Student: The target is an antiterminator from Eubacteriales: MNEEGEQVKSYMVRKTFNNNAVLVTSEQMEYILIGKGIGFNKKKGSIIFESSLIENVFIHVDESNKKQYEHLLENVEEEIFKVAEDIITMAEKELGEKLHTDIHFGLIDHINFSLNRIREGIEIINPFLLETRMLYKREYAIAEKAVEIIKKQMNIEVPESEIGFITFHIHGGRMGGRKGSSLQYVKAINKIIPYIEDKLGLTLEENSFDSVRLVSHLRGLIERCSREEAIENVLLDRMKKDFPFEYKISENIALILNKNIGIVVPESEIGYIALHLYKLNHTKLN

The starting minibinder is: DEDEFTEEELEEFDDDDLFFLAMMGGSRFGMKKGLEMHRLIARMQNPDVSPEEREELRRQIRRLLRKHLKRIREFSPGRYEEIREDFRGR

Predicted structure:
Amino acid sequence: MNEEGEQVKSYMVRKTFNNNAVLVTSEQMEYILIGKGIGFNKKKGSIIFESSLIENVFIHVDESNKKQYEHLLENVEEEIFKVAEDIITMAEKELGEKLHTDIHFGLIDHINFSLNRIREGIEIINPFLLETRMLYKREYAIAEKAVEIIKKQMNIEVPESEIGFITFHIHGGRMGGRKGSSLQYVKAINKIIPYIEDKLGLTLEENSFDSVRLVSHLRGLIERCSREEAIENVLLDRMKKDFPFEYKISENIALILNKNIGIVVPESEIGYIALHLYKLNHTKLN
Amino acid sequence: DEDEFTEEELEEFDDDDLFFLAMMGGSRFGMKKGLEMHRLIARMQNPDVSPEEREELRRQIRRLLRKHLKRIREFSPGRYEEIREDFRGR
Repeated sequence: MNEEGEQVKSYMVRKTFNNNAVLVTSEQMEYILIGKGIGFNKKKGSIIFESSLIENVFIHVDESNKKQYEHLLENVEEEIFKVAEDIITMAEKELGEKLHTDIHFGLIDHINFSLNRIREGIEIINPFLLETRMLYKREYAIAEKAVEIIKKQMNIEVPESEIGFITFHIHGGRMGGRKGSSLQYVKAINKIIPYIEDKLGLTLEENSFDSVRLVSHLRGLIERCSREEAIENVLLDRMKKDFPFEYKISENIALILNKNIGIVVPESEIGYIALHLYKLNHTKLN
Repeated sequence: DEDEFTEEELEEFDDDDLFFLAMMGGSRFGMKKGLEMHRLIARMQNPDVSPEEREELRRQIRRLLRKHLKRIREFSPGRYEEIREDFRGR
């Protein structure tokens, strides 16, 4: 009990992986604790008081994941734990929000695997970097900084392809983020952008105002249609009459979305895509 | 059982699905097997690979993915369900 009459919670160390990671138990539950210095001078049987823990990460483990987590953490270089924590600290600062605790394990796992891939000379081209940046601009910028952290602290060259992969990890750690859905969205955008470029005879520059607005619109449309919350369009008949070319293109975009994401895009939303394409096709007249 | 990817479902995965599953799986496949799969992906991205070799690489990648998805189901059931939801519902 502390001086305020509160019961002091404690954890018993079951295993120390390194200075930054330990396996502990409390109340018949097991956790992996990650934090700078948490494992220093700790061995099996050591007691860690919760009052001594500040901004530490608790990852609940059970029979379904304990063996995998232990195996990974026993075989990962200690420097990778520090690198992952530095990346997450930077990302939380840049985003102004806390990331889900699962990102710690995911980044440690990913960085460890990627370093082994790089050291083996396996060169992977990431064909979705543009789409990833367009959909997840903030996370992508953070991932660029994360790659620089890895390069500096691990003294290794890191290929550009890693920026895209780290982007998905960061996004998946955000409240409401889904790494799996992000992959489907990126794939759909990868097919939609060239289609629009071909049909309108233009090039969508990755960071242009027009490209960002289009992708943002499509992202919002995908989310609304996934919830069956499509926006009504009282001007639909007029849009079909006034923008027939763009409307036809938008119908095909809806088919691409249905095939790749499995959503149904109603005519009301197709009309809004058509309006957006019309503006895009005629912006250059000013 | 009903929650496993069938062989027919795995055959429906296109090259982009194979790429994403392989790249985001990490050490869950085991370091040696995961690196093997990434070598196959890298080779498939080589523009000099013949259509026949590219098709053989696809078959090898699918075979490895089948084994790895079974392993993920055994050791990380929540992760397995996330993968199933994303790919079965398309």

Tutor: All structures and outcomes here are computed, not measured by experiment.

Student: Would a binder with F20->I, M23->Q and G26->E be predicted to lose grip on the target?

Tutor: No, its predicted grip tightens, and this variant becomes the reference. I20 keeps target F128 and L183 and adds K187. Q23 stays against target F165, losing I124 but gaining a backbone hydrogen bond to K179. E26 forms a salt bridge with that lysine, which may offset sitting near the target's acidic D109.

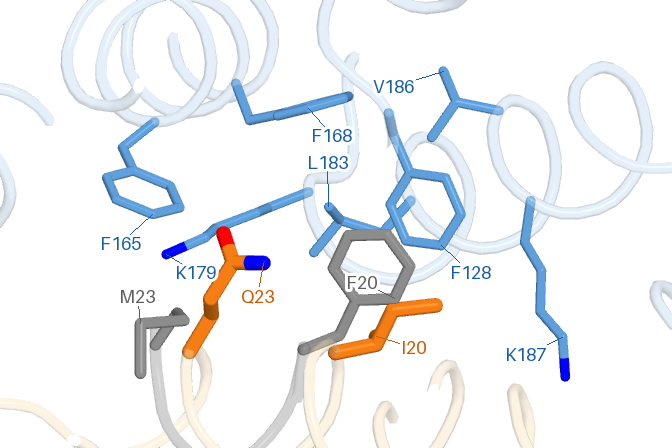
F20->I and M23->Q near target F128, F165, K179 and L183, with old side chains gray, new ones orange and target residues blue. The close-ups each come from a single predicted structure, whose polar contacts are dashed; only those that persist from model to model count as bonds in the text.

Student: Does a variant with F29->A, R39->F, Q45->E and F75->R retain, exceed or fall short of the reference's predicted binding?

Tutor: It falls far short, with no reliable placement on the target. In the reference, both phenylalanines rest on target Q68, R39 pairs with E120, and Q45 hydrogen-bonds to the I125 backbone. Phenylalanine cannot replace that charge pair, though any of the substitutions could be responsible.

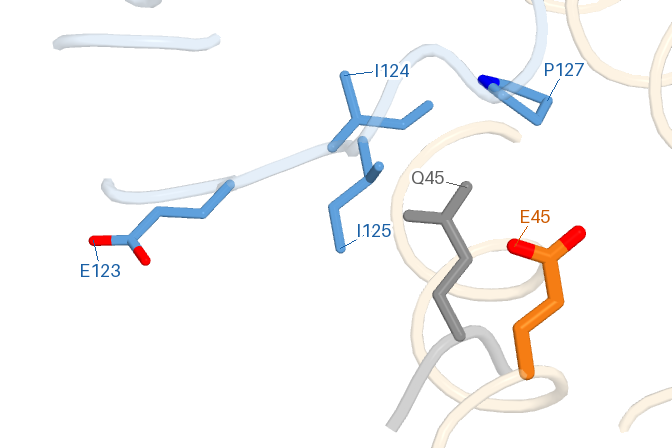
Q45->E, overlaid on the reference pose, near target I124 and I125.

Student: Is predicted binding diminished with D16->Y, D17->E, E26->H and R39->W?

Tutor: Yes, greatly, and the binder shifts. Y16 and E17 preserve their contacts, but H26 and W39 trade salt bridges with target K179 and E120 for packing. Binder D14 also loses target K191, so lost charge pairing is a plausible cause.

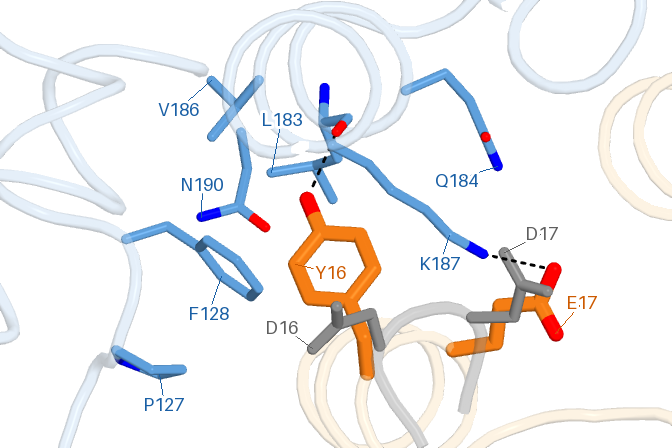
D16->Y and D17->E near target F128 and K187.

Student: Compared with the reference, do D14->T, H38->W and I41->W improve predicted binding?

Tutor: No, it declines sharply, leaving no trustworthy pose. Threonine lacks the charge that pairs D14 with target K187 and K191. On helix 3, H38 hydrogen-bonds to target R117 and, like I41, touches I124; two tryptophans may crowd that patch.

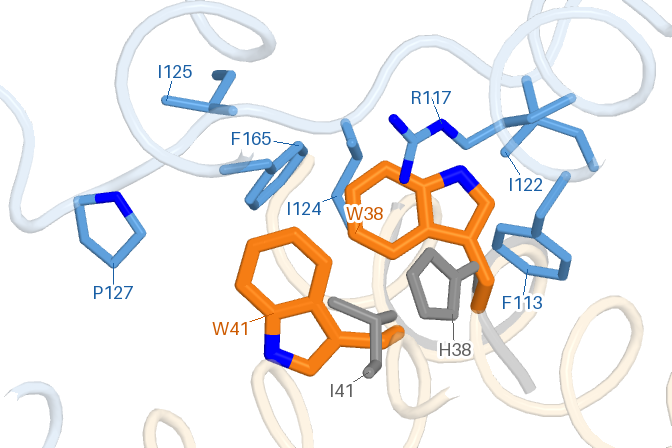
H38->W and I41->W, overlaid on the reference pose, near target F113, R117 and I124.

Student: Should I expect G34->L, R39->M and F75->S to leave binding intact or change it?

Tutor: Expect a large change for the worse, with no dependable docking. G34 only grazes target F113, perhaps leaving too little room for leucine. Methionine cannot pair with target E120, and serine removes the ring lying against Q68.

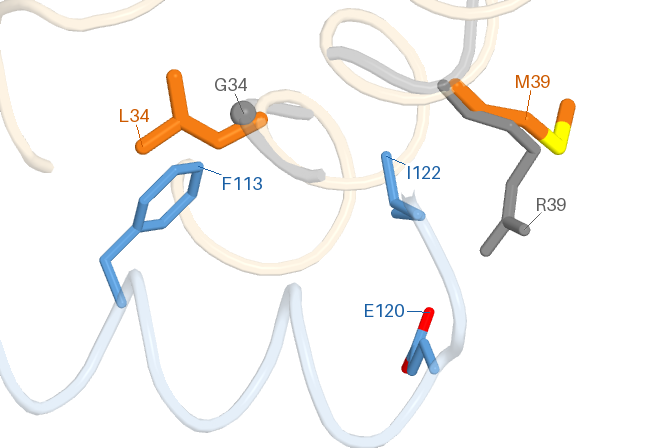
R39->M and G34->L, overlaid on the reference pose, near target F113, E120 and I122.

Student: Do F19->D, L35->M and D86->H compromise predicted recognition of the target?

Tutor: Yes, severely, and no convincing complex emerges. F19, on helix 2, nestles among target I124, N126, P127, F128 and F165, a largely nonpolar site ill suited to aspartate. L35's packing around target F113 and D86's bonds to R178 and S181 are also at stake.

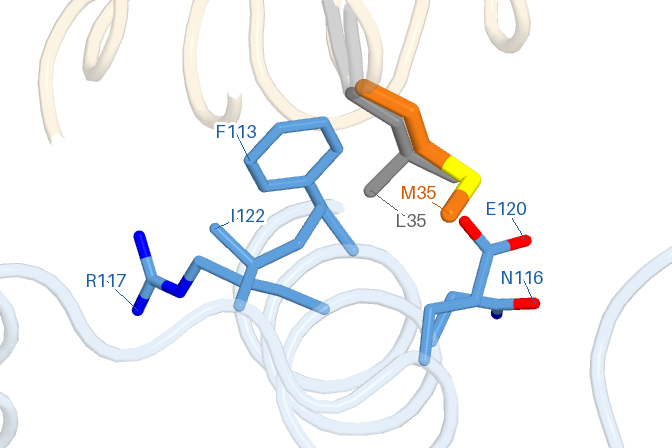
L35->M, overlaid on the reference pose, near target F113, N116, R117 and I122.

Student: Would L35->S, Q45->V, F75->I and D86->N loosen the modelled grip?

Tutor: Yes, drastically, and the binder's position becomes uncertain. Serine is probably too small to fill L35's place among target F113, N116, R117 and I122. Valine cannot make Q45's side-chain hydrogen bond, and asparagine lacks D86's charge.

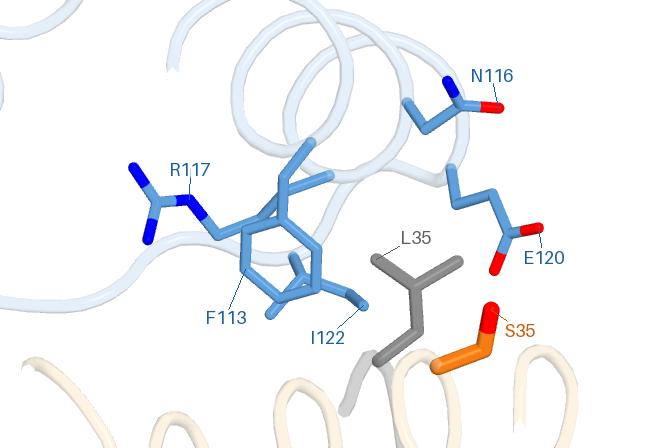
L35->S, overlaid on the reference pose, near target F113, R117 and I122.

Student: How does predicted binding with E26->R, S27->Y, F29->H and Q45->R measure up to the reference?

Tutor: It falls well below, without a credible pose. R26 reverses the charge facing target K179, while bulky tyrosine replaces a small loop serine hydrogen-bonded to target D109. Either might disrupt the fit, as might the other substitutions.

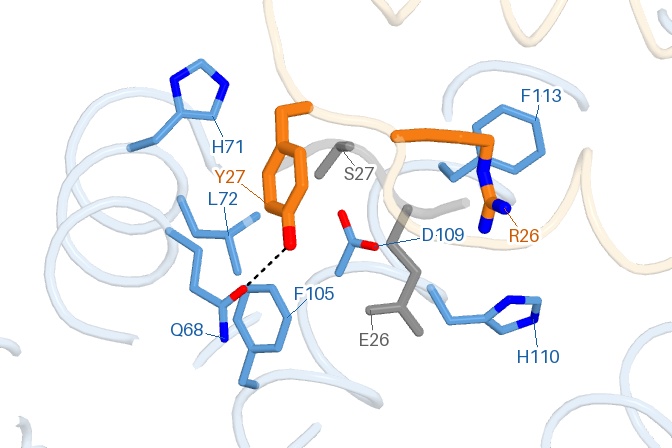
S27->Y and E26->R near target D109, H110 and F113.

Student: Is computed binding reduced with E26->S, L35->E, D86->L and R90->K?

Tutor: Yes, heavily, and no placement is reliable. The acids that pair with target K179 and R178 are gone, and glutamate brings a charge into L35's site beside target F113 and I122. K90 keeps the positive charge that R90 holds near target K187.

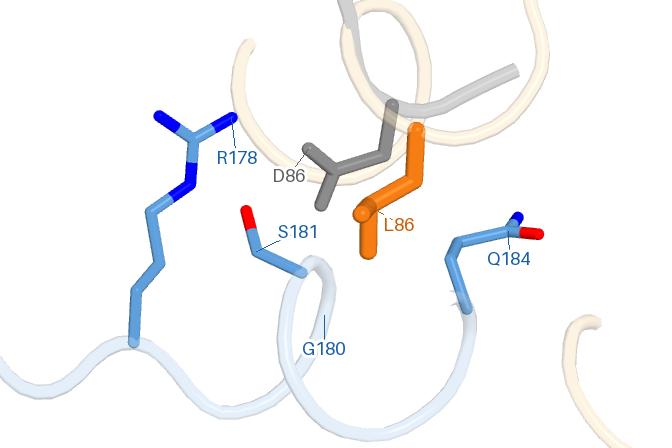
D86->L, overlaid on the reference pose, near target R178 and S181.

Student: Do F19->H, R28->Q, L35->E and D86->H give better predicted binding than the reference?

Tutor: No, far poorer, with the docking unresolved. F19 and L35, both broadly packed against the target, turn polar together, which probably costs hydrophobic contact. R28 bonds to target D109 through its backbone, something glutamine could in principle preserve.

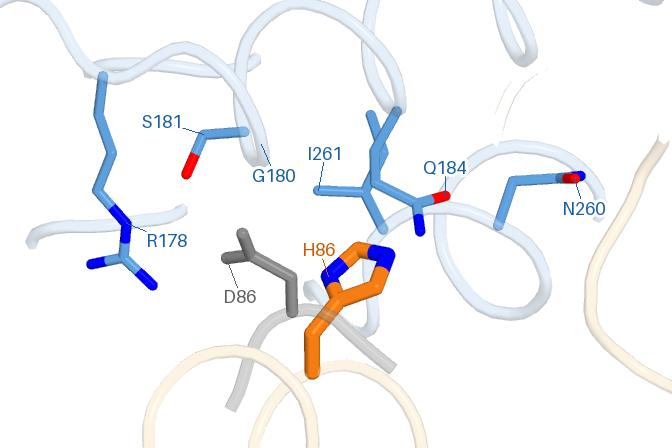
D86->H, overlaid on the reference pose, near target R178, G180 and S181.

Student: Should I expect D14->G, D16->P, D17->Q and D86->N to alter binding?

Tutor: Yes, it is predicted to be much worse, and the binder moves. Salt bridges to target K187, K191 and R178 vanish. P16 retains only target F128, and N86 rests on Q184. Removing so much acid opposite a basic surface is a likely cause.

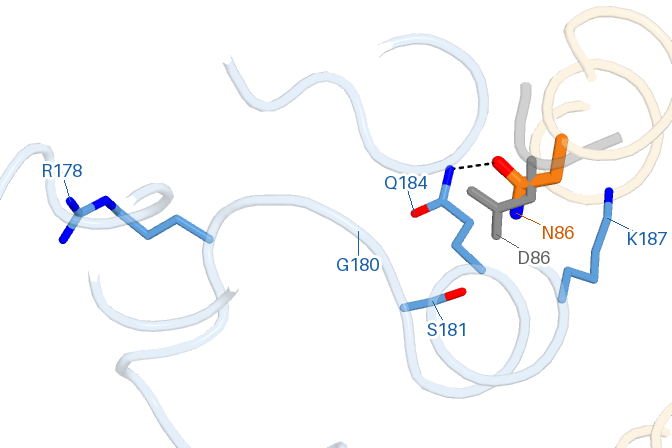
D86->N near target R178, S181 and Q184.

Student: Do D16->Q, S27->G, F29->P and D86->A compromise modelled recognition?

Tutor: No, it improves, and this variant becomes the reference. Q16 keeps its packing and adds a hydrogen bond to target N190. G27 gives up bonds to target D109 and P29 leaves Q68, but neighbouring R28 now hydrogen-bonds to target H71, and E26 to H110 and H169. A86 exchanges target R178 and S181 for a backbone bond to Q184, so D86 is dispensable in this combination. No single substitution can take the credit.

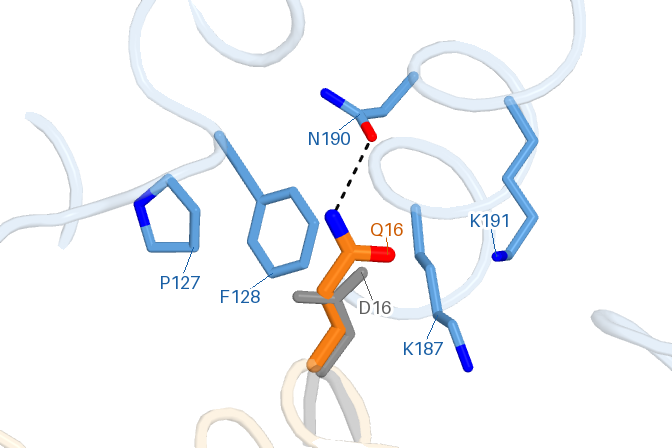
D16->Q near target F128, K187 and N190.

Student: Would Q23->N, E26->L, G27->S and R39->N weaken the predicted grip?

Tutor: Yes, it loosens. L26 loses both target histidines and makes no lasting contact, while N39 keeps I122 but loses E120. N23 swaps target L183 for a backbone bond to K179, and S27 touches F113. The lost polar bonds probably outweigh these gains.

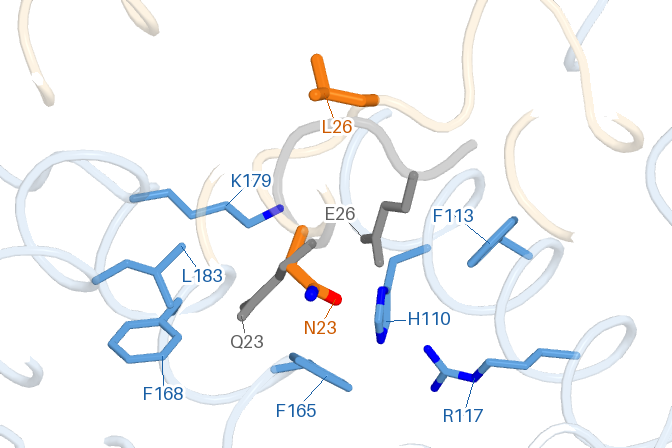
E26->L and Q23->N near target H110, F113, F165 and L183.

Student: Is the reference's predicted binding retained with P29->A, A42->M and F75->Y?

Tutor: No, the variant falls far short and has no dependable pose. These positions make little or no target contact, so lost contacts do not explain it. Methionine may be too large where A42 skims target I122, E123 and I124.

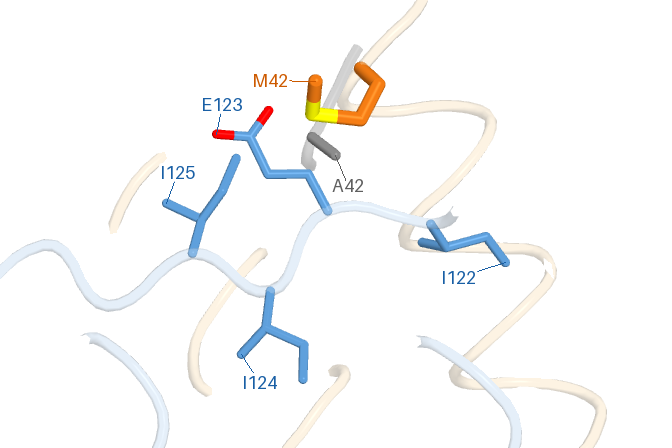
A42->M near target I122, E123 and I124.

Student: Is predicted binding diminished with G34->E, E82->L, A86->G and R90->S?

Tutor: Yes, it is diminished. E34 gains packing on target F113, but L82 makes no steady contact, G86 loses the bond to Q184, and S90 loses arginine's bonds to Q184 and the K259 backbone. This suggests the binder's C-terminal end helps hold it in place.

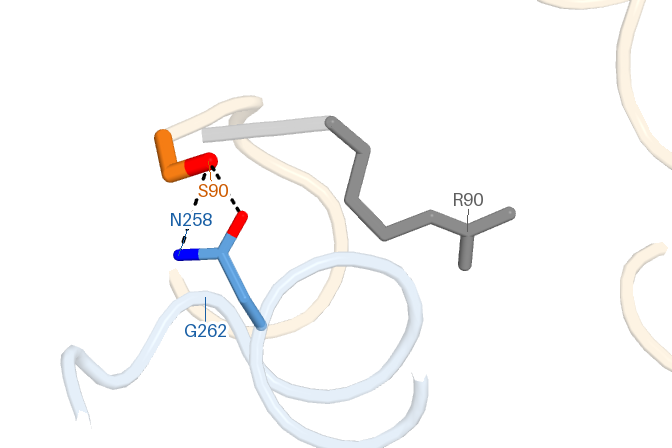
R90->S, with the reference overlaid on the variant's pose, near target N258 and G262.

Student: Do G27->N, M31->W, Q45->Y and S76->Y improve on the reference's computed binding?

Tutor: No, it drops steeply. N27 gains hydrogen bonds to target D109, but Y45 and Y76 replace those to I125 and Q68 with packing, and W31 moves from F113 to N116. Binder R28 also loses its bond to target H71. The larger rings may disturb the fit.

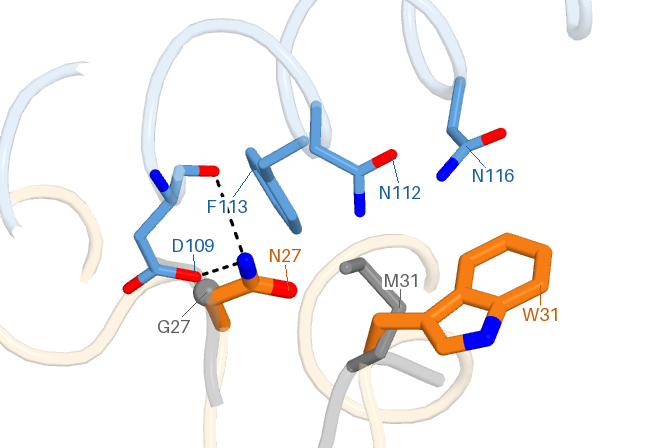
G27->N and M31->W near target D109, F113 and N116.

Student: Should I expect F19->N, R28->S, I41->V and R90->E to leave binding intact?

Tutor: No, expect it to worsen. N19 trades the ring's broad packing for a hydrogen bond to the target's I125 backbone, probably a poor exchange. S28 loses target H71 and L72, E90 merely brushes K259, and V41 still touches I124.

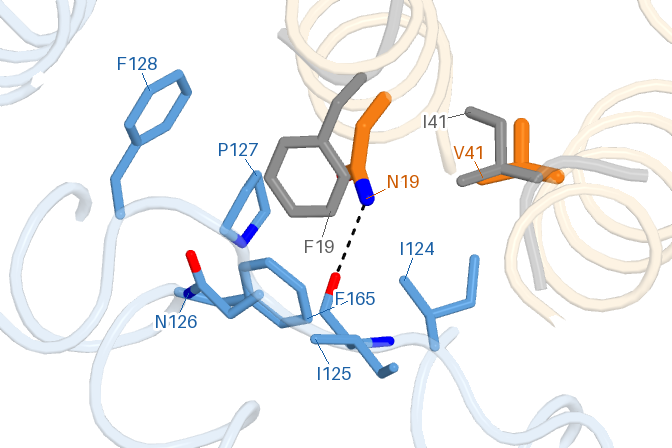
F19->N and I41->V near target I124, I125, F128 and F165.

Student: Which design is best overall?

Tutor: The predictions favor the one carrying F20->I, M23->Q and G26->E plus D16->Q, S27->G, F29->P and D86->A: DEDEFTEEELEEFDDQDLFILAQMGEGRPGMKKGLEMHRLIARMQNPDVSPEEREELRRQIRRLLRKHLKRIREFSPGRYEEIREAFRGR

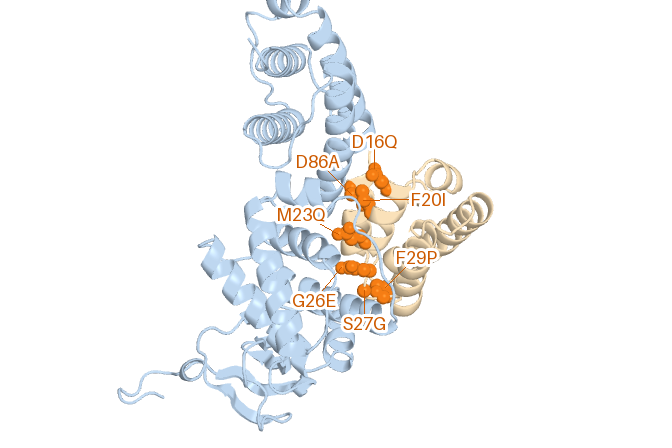
The whole final complex, with the target pale blue, the binder pale orange and side chains that differ from the start as orange spheres.

Student: What does this target want from a binder?

Tutor: Substitutions always come in groups here, so individual roles are inferred. The predictions favor hydrophobic anchors: F19 and I20 around target F128, and L35 and I41 along target F113, I122 and I124. Around these, they favor acids at 14 and 17 facing the target's lysines, R39 opposite E120, and hydrogen bonding from Q16, E26, R28, H38, Q45, S76 and R90. Small residues suit 27 and 86 in the best design. The predictions weigh against making the anchors polar, removing the charge pairs at 14, 17 and 39, or adding bulk along helix 3 where it meets the target.